A β-sheet surface poses a particular chemical problem: its side chains alternate along fairly flat strands, and a binder has to cover the greasy ones without burying the charged ones unpaired. The site considered here, on a WYL domain-containing protein from Paenibacillaceae, mixes aliphatic and aromatic residues with arginines and a short loop bearing an aspartate.

The target sequence is: MQKYIGKDVQLIYVDRKGNVSIRNVRVLVTGDQRFLAYCYEAKAVRTFNRSGVVDIELVSSKPLHGSALSSYSNSV

The starting binder, a nanobody, is: QVQLVESGGGLVRTGGSLRLSCAASGSIDSSYLTKWYRQAPGLQREWIATIYNDDVALYASSVEGRFTGSRENEETVYLYLNNLEPEDTAVYYCEVLNFLTMESYWGQGTQVTVSS

This is the structural model for those sequences.
Amino acid sequence: MQKYIGKDVQLIYVDRKGNVSIRNVRVLVTGDQRFLAYCYEAKAVRTFNRSGVVDIELVSSKPLHGSALSSYSNSV
Amino acid sequence: QVQLVESGGGLVRTGGSLRLSCAASGSIDSSYLTKWYRQAPGLQREWIATIYNDDVALYASSVEGRFTGSRENEETVYLYLNNLEPEDTAVYYCEVLNFLTMESYWGQGTQVTVSS
């Protein structure tokens, strides 16, 4: 999980009730059992259980020849 | 640019409590997280808490159940330190992170000393 901090990912997530969902989030901070992420669908920061993550994949930007999600250029 | 000042540190006996404050010179609204760290002499800085609001926060296992964060307003976040032990002796730092831009700002720290 630590390698995803600050990155946009897609989760396959199982909640406490056993419901499976797909979540698009920015991982913000990770703890031993839980993590905080900004959920794009909910437009809110939420707590997630690490044990509920079935799958996690980085969200790739599309190549620039077609269209791309603009990254904010604030590092230099 | 956001400037941060930590305050509320001091000397306290084992089992005692303190309230730390992270105060910003500008608004730290819903795009920001407040993160708390501590550094004991000779050790690496340790993350201990991240506070979004009163209901959304994450704590390191070493402090969970004893430390609680809350947001007072758009300029100030508190960290309540309860049931303090000598091992909690450290300089405590806050960092404010804009999680949309990934820009962050740091305070200079406040000393907490817990006597036996």
């Amino acid at each position: 999980m630590q390698k995803y901090i600050g990155k946009d990912v897609q989760l396959i997530y199982v909640d406490r009730k056993g419901n499976v969902s797909i979540r698009n989030v920015r991982v913000l901070v990770t703890g031993d059992q839980r993590f905080l992420a900004y959920c794009y669908e909910a437009k809110a920061v939420r707590t997630f259980n690490r044990s509920g993550v079935v799958d996690i994949e980085l969200v790739s930007s599309k190549p620039l020849h077609g269209s791309a999600l603009s990254s904010y250029s604030n590092s230099v | 640019q956001v400037q941060l000042v930590e305050s509320g540190g001091g000397l306290v006996r084992t089992g005692g409590s303190l309230r730390l404050s992270c105060a910003a010179s500008g608004s730290i609204d819903s795009s920001y997280l407040t993160k708390w760290y501590r550094q004991a002499p000779g050790l690496q800085r340790e993350w201990i808490a991240t506070i979004y609001n009163d209901d959304v926060a994450l704590y390191a296992s070493s402090v969970e159940g004893r430390f609680t964060g809350s947001r007072e307003n758009e300029e100030t976040v508190y960290l309540y330190l309860n049931n303090l032990e000598p091992e909690d002796t450290a300089v405590y730092y806050c960092e404010v992170l804009n999680f949309l831009t990934m820009e962050s700002y740091w305070g200079q720290g406040t000393q907490v000393t817990v006597s036996s």

Residues are numbered sequentially along each chain, without an antibody numbering scheme. Nothing here has been assayed, and all structures and effects on binding are computed. Each trial makes replacements in the template, meaning the best design so far, and is compared with it.

## Trial 1: L58F/L100S

In the binder, L58 of CDR2 lies against target V29, T30, R34, F35 and L36, while L100 of CDR3 makes a backbone hydrogen bond with target R26. Under L58F/L100S, interaction with the target is predicted to be disfavoured, and no reliable pose emerges. The phenyl ring may fit poorly, or serine may offer too little nonpolar surface; the trial cannot separate the two.

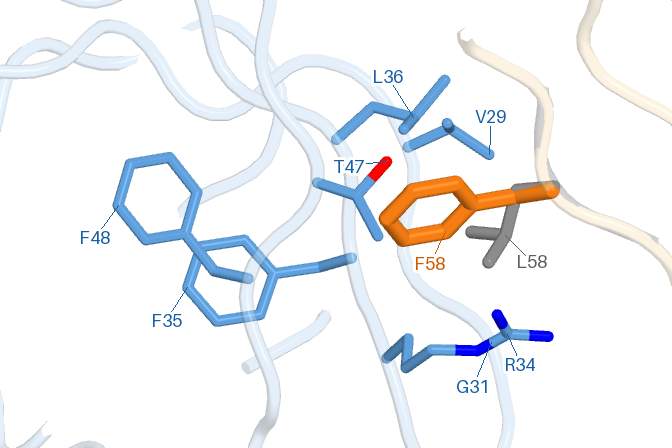
L58F is overlaid on the earlier pose near target V29, R34, F35 and L36, with the old side chain gray, the new one orange and target residues blue. The close-ups each come from a single predicted structure, whose polar contacts are dashed; the discussion ignores those that don't recur across predictions.

## Trial 2: T50M/M102E

Binder T50 in CDR2 contacts target V29 and L36, and M102 in CDR3 rests on target G6. The binder bearing T50M/M102E falls far short of the template in the prediction and cannot be placed with confidence. Methionine could crowd the space beside V29 and L36, while glutamate puts a charge where a nonpolar contact was. Either might be responsible.

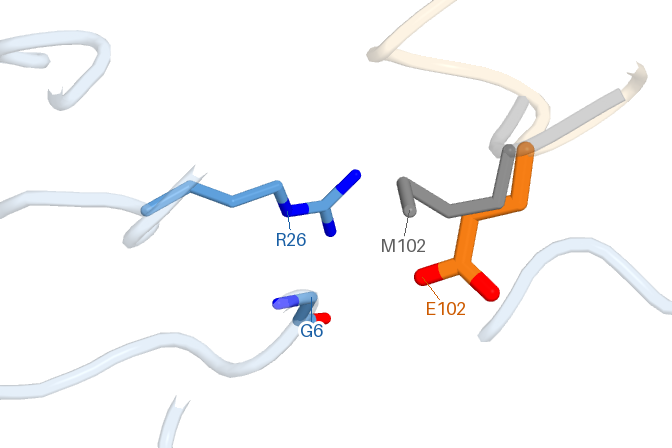
M102E is overlaid on the earlier pose beside target G6 and R26.

## Trial 3: L58W

This replacement alone removes the leucine that spans target V29, T30 and R34 to L36. The model indicates that L58W greatly weakens the interface, leaving no dependable pose. Tryptophan is also hydrophobic, so the likely difficulty is the size and rigidity of its indole.

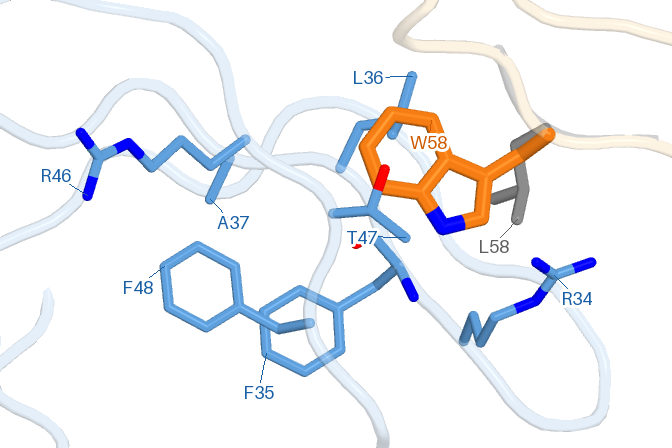
L58W is overlaid on the earlier pose near target R34, F35, L36 and T47.

## Trial 4: Y52A

Binder Y52, in CDR2, touches target V45. With Y52A, the modelled complex seems about as tightly bound, and the template is kept. Alanine still reaches V45, and binder L33 now contacts it too, although the hydrogen bond from binder S61 to target D32 disappears. The aromatic ring appears dispensable, perhaps because a neighbour can help cover V45.

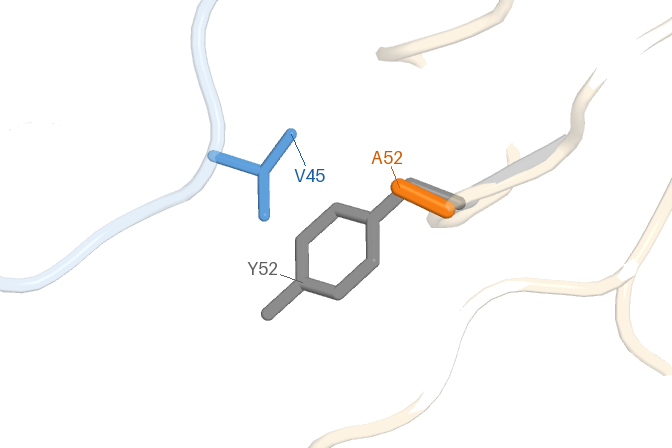
Y52A is shown beside target V45.

## Trial 5: L58V/F99H

Alongside L58, this trial changes binder F99, a CDR3 residue that lies against target L28, Y38 and V45 and hydrogen-bonds to R26 through the backbone. Predicted binding after L58V/F99H deteriorates, and the pose is uncertain. Valine shortens one hydrophobic side chain and histidine makes the other more polar, so both could contribute.

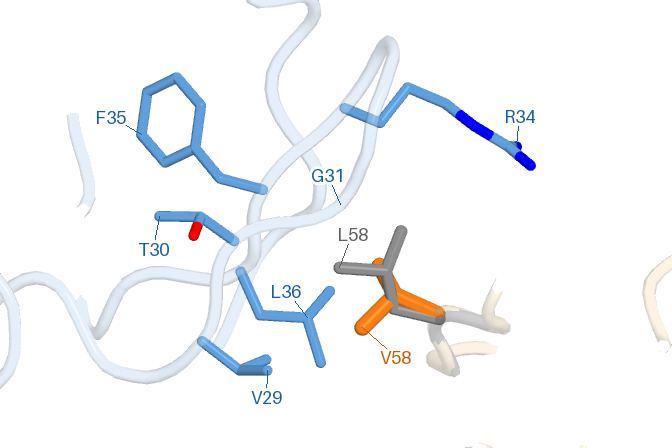
L58V is overlaid on the earlier pose near target V29, T30, R34, F35 and L36.

## Trial 6: A57K

Binder A57, in CDR2, only grazes target L36. Under A57K, the interaction is predicted to be favoured, and this variant becomes the template. Lysine likewise just brushes L36, while binder V56 gains a contact with that residue and L58 loses its contact with target V29. A small adjustment of CDR2 is possible, but these contacts do not explain the gain.

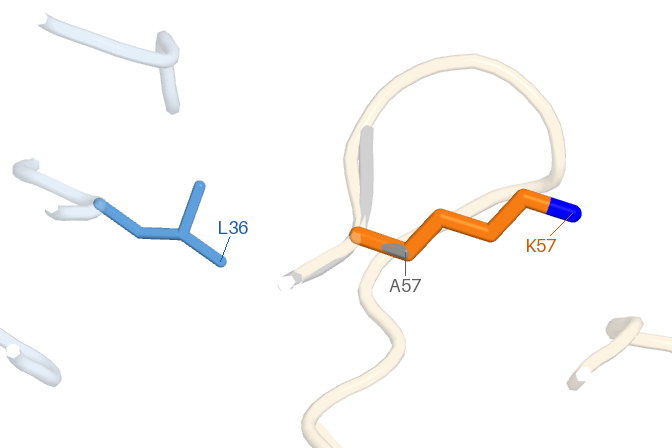
A57K is shown beside target L36.

## Trial 7: L33I/L58T

Binder L33, in CDR1, sits against target L28, and L58 now contacts target R34, F35 and L36. The binder bearing L33I/L58T is predicted to underperform the template by a wide margin, with no trustworthy pose. Isoleucine preserves hydrophobicity whereas threonine is shorter and more polar, making L58T the likelier cause, though it is not isolated.

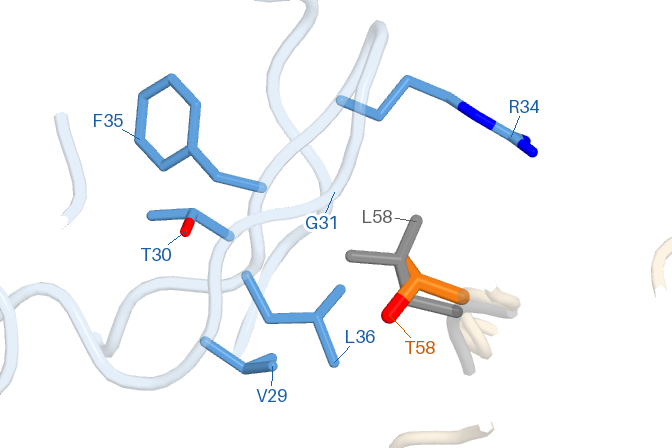
L58T is overlaid on the earlier pose near target V29, R34, F35 and L36.

## Trial 8: S31N/L33I

Both replacements lie in CDR1, where S31 has no persistent target contact and L33 meets target L28. According to the model, S31N/L33I strengthens the interface, and both are carried forward. I33 keeps the L28 contact, N31 makes no steady one, and binder L58 regains target V29. Either might help to shape the loop. Isoleucine is evidently acceptable here, which adds to the suspicion of L58T.

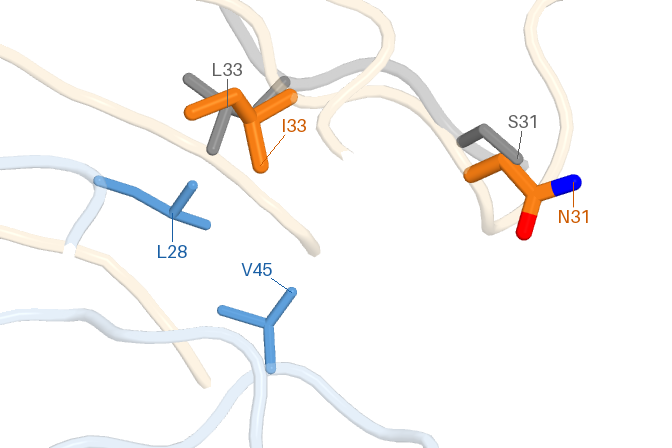
L33I and S31N are shown with target L28 and V45.

## Trial 9: T50V/N98H

Binder T50 contacts target V29 and L36, while N98 in CDR3 has no lasting contact. With T50V/N98H, the modelled complex seems more tightly bound, and it becomes the template. V50 keeps the same partners, and H98 gains none. Binder K35 now touches target V29, while L58 loses V29 and T30. Exchanging a hydroxyl for a methyl plausibly suits these aliphatic neighbours, although H98 may contribute indirectly.

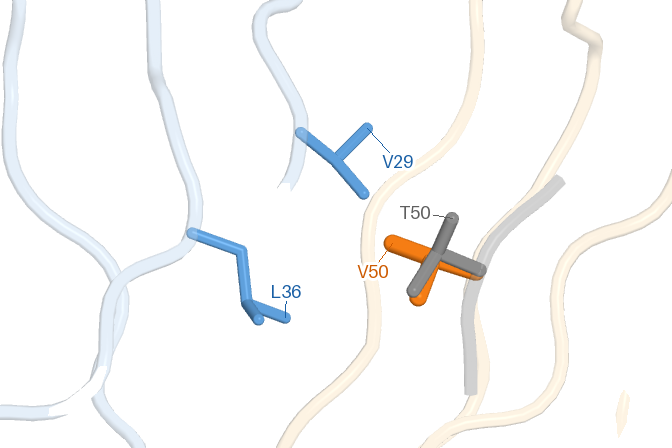
T50V is shown with target V29 and L36.

## Trial 10: L58Q

In the new template, binder L58 lies against target R34 and F35. Predicted binding after L58Q declines. Glutamine still touches R34 and hydrogen-bonds to its backbone, but loses F35. The contacts of binder W47 with target G31 and of binder V56 with target V45 also disappear. The new hydrogen bond apparently does not repay the lost nonpolar packing.

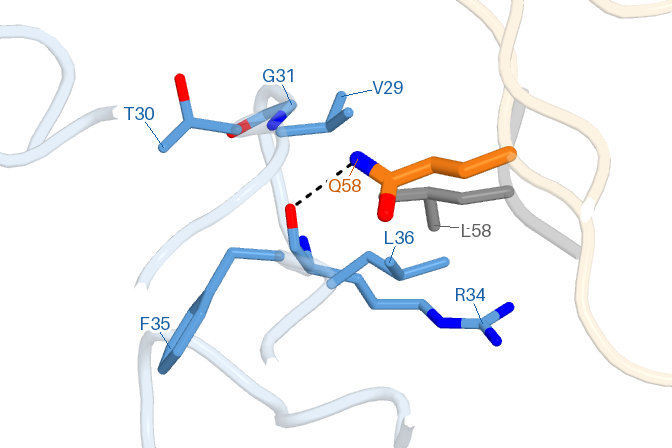
L58Q is shown near target V29, R34, F35 and L36.

## Trial 11: Y52K

This replacement returns to the binder tyrosine beside target V45. Under Y52K, the interaction is predicted to be strongly disfavoured. Lysine still touches V45, so the contacts leave the result unexplained. Since alanine is tolerated, loss of the ring is an unlikely cause. A positive charge beside a hydrophobic residue, and near target R46, is a more plausible one.

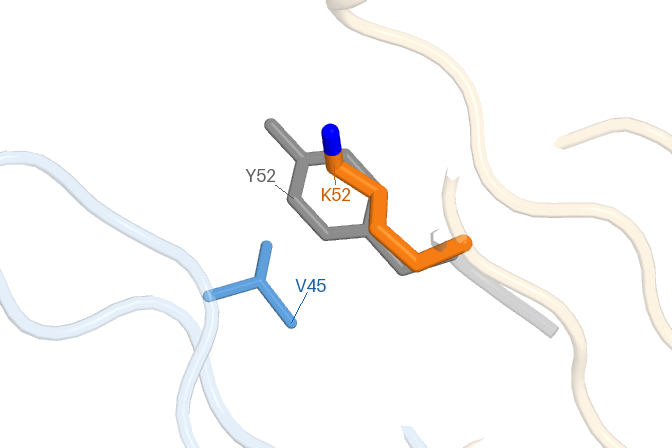
Y52K is shown beside target V45.

## Trial 12: V56K/F99L

Binder V56, in CDR2, contacts target V45 and R46, and F99 covers target L28, Y38 and V45. The binder bearing V56K/F99L is computed to fall well below the template, and its placement is unresolved. Lysine could be repelled by R46, while leucine lacks the flat face of phenylalanine. Their effects cannot be distinguished.

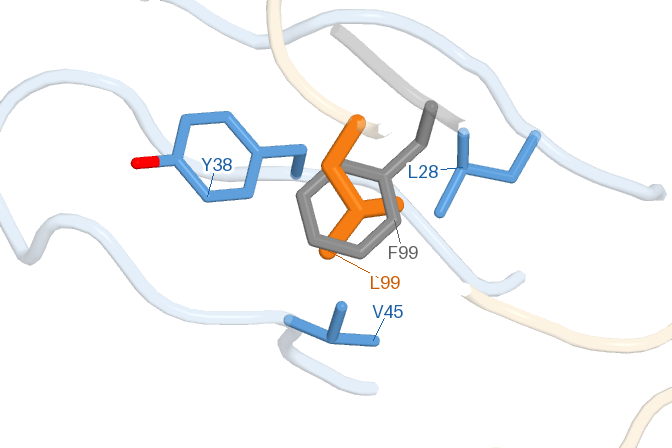
F99L is shown with target L28, Y38 and V45.

## Trial 13: V50T/N53S

This pair restores threonine against target V29 and L36 and changes binder N53, a CDR2 residue without a steady contact. The model finds that V50T/N53S weakens the interface. T50 keeps both partners and S53 acquires none, but binder K35 loses target V29, reversing its gain in trial 9. This supports a preference for valine at position 50, although each comparison includes a second replacement.

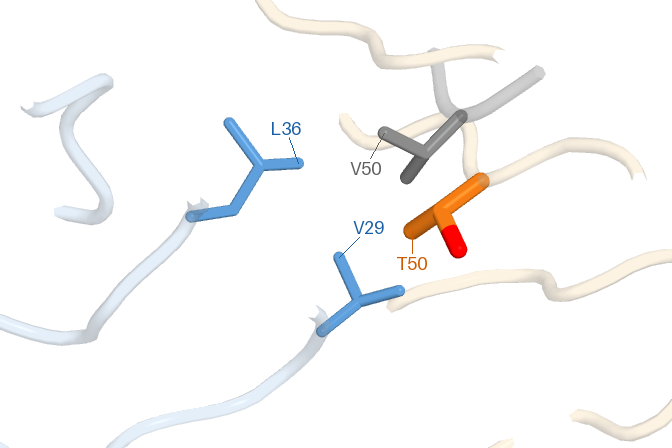
V50T is shown with target V29 and L36.

## Trial 14: Y52H

Here the binder tyrosine touching target V45 gives way to a smaller ring. With Y52H, the modelled complex seems about as tightly bound, and the template stands. Histidine maintains the V45 contact. It is polar but mostly uncharged at neutral pH, so its tolerance is consistent with charge being the difficulty for lysine.

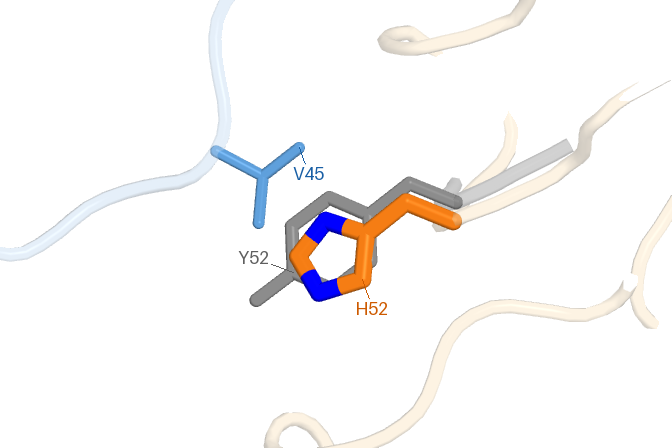
Y52H is shown beside target V45.

## Trial 15: V50F/L97K

Binder V50 sits against target V29 and L36, while L97 in CDR3 makes no sustained target contact. Predicted binding after V50F/L97K deteriorates sharply, and no convincing pose is found. As with methionine, a large side chain at position 50 may hold the surfaces apart, but the lysine could also disturb CDR3.

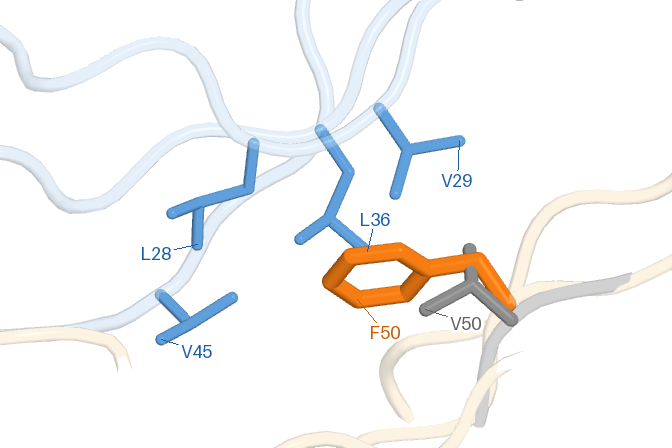
V50F is overlaid on the earlier pose near target L28, V29, L36 and V45.

## Trial 16: F99M

This replacement alone changes the binder ring that meets target L28, Y38 and V45. Under F99M, the interaction is predicted to be disfavoured. Methionine retains L28, V45 and the backbone hydrogen bond with target R26, but loses Y38, while binder M102 picks up target G6. A rigid aromatic ring probably covers this patch better than a flexible chain.

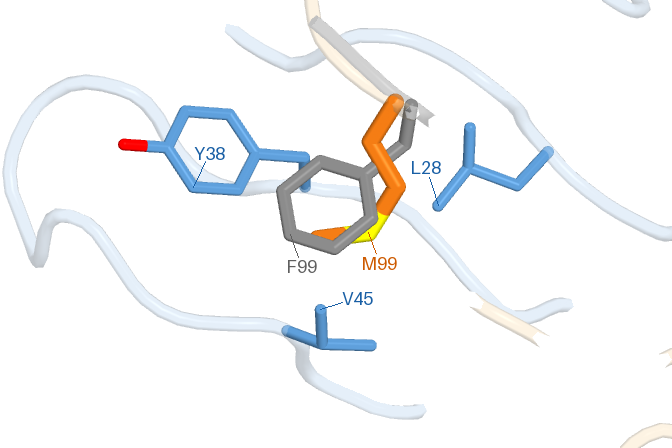
F99M is shown with target L28, Y38 and V45.

## Trial 17: Y52S/L97I

Binder Y52 contacts target V45, and L97 has no regular partner on the target. The binder bearing Y52S/L97I is predicted to perform like the template, which is retained. Serine still touches V45 and I97 finds no steady contact. Binder M102 gains target L28, while binder V56 loses V45. Position 52 again seems to accept a small, neutral side chain.

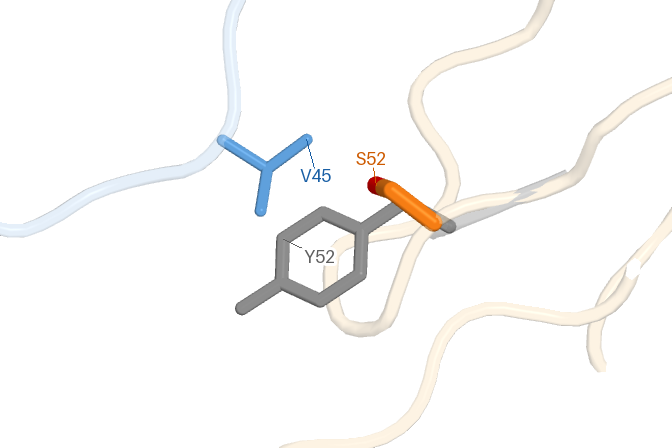
Y52S is shown beside target V45.

## Trial 18: L58F/F99V

Binder L58 contacts target R34 and F35, and F99 contacts target L28, Y38 and V45. In the model, L58F/F99V weakens the interface, so neither replacement is kept. Yet F58 adds target V29 and L36, V99 retains the partners of phenylalanine, and binder I33 gains target L36 and V45. The contacts do not account for the decline, a reminder that touching more residues need not mean fitting them better.

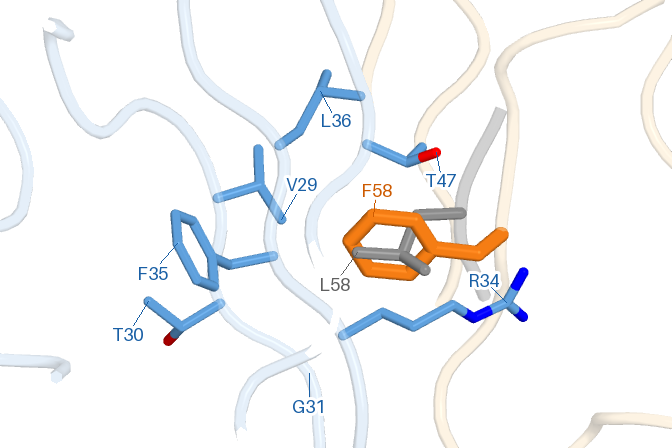
L58F is shown near target V29, R34, F35 and L36.

## The resulting design

The best design is that of trial 9, carrying S31N/L33I/T50V/A57K/N98H. It is predicted to bind far better than the starting nanobody, with moderate confidence in the modelled interface.

Its sequence is: QVQLVESGGGLVRTGGSLRLSCAASGSIDSNYITKWYRQAPGLQREWIAVIYNDDVKLYASSVEGRFTGSRENEETVYLYLNNLEPEDTAVYYCEVLHFLTMESYWGQGTQVTVSS

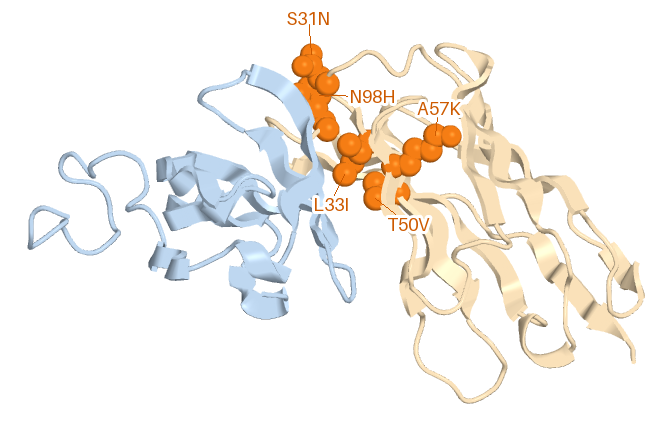
The whole final complex is shown with the target pale blue, the binder pale orange and side chains that differ from the start as orange spheres.

## What the target asks of a binder

The predictions favour closely fitted nonpolar side chains over target L28, V29, F35, L36, Y38 and V45. The clearest preferences are for leucine at binder position 58, against target R34 and F35, and phenylalanine at 99, over target L28, Y38 and V45. Every variant altering either fares worse, including those with a single replacement. Compact aliphatic residues appear to suit the other positions, with V50 against target V29 and L36, I33 against L28, and V56 against V45 and R46, although none is tested alone.

Binder W47 and M102 complete the packing. Hydrogen bonds link the backbone at binder F99 and L100 to target R26, binder K35 to the backbone of target L28, and binder S61 to target D32. Lysine is favoured at binder position 57 for reasons that remain unclear, whereas position 52 accepts neutral residues of varied size.

The predictions argue against a bulky or polar residue at binder position 58, loss of the phenyl ring at 99 and lysine at 52. On the weaker evidence of paired replacements, they also discourage a large side chain at 50 and a charge at 56 or 102.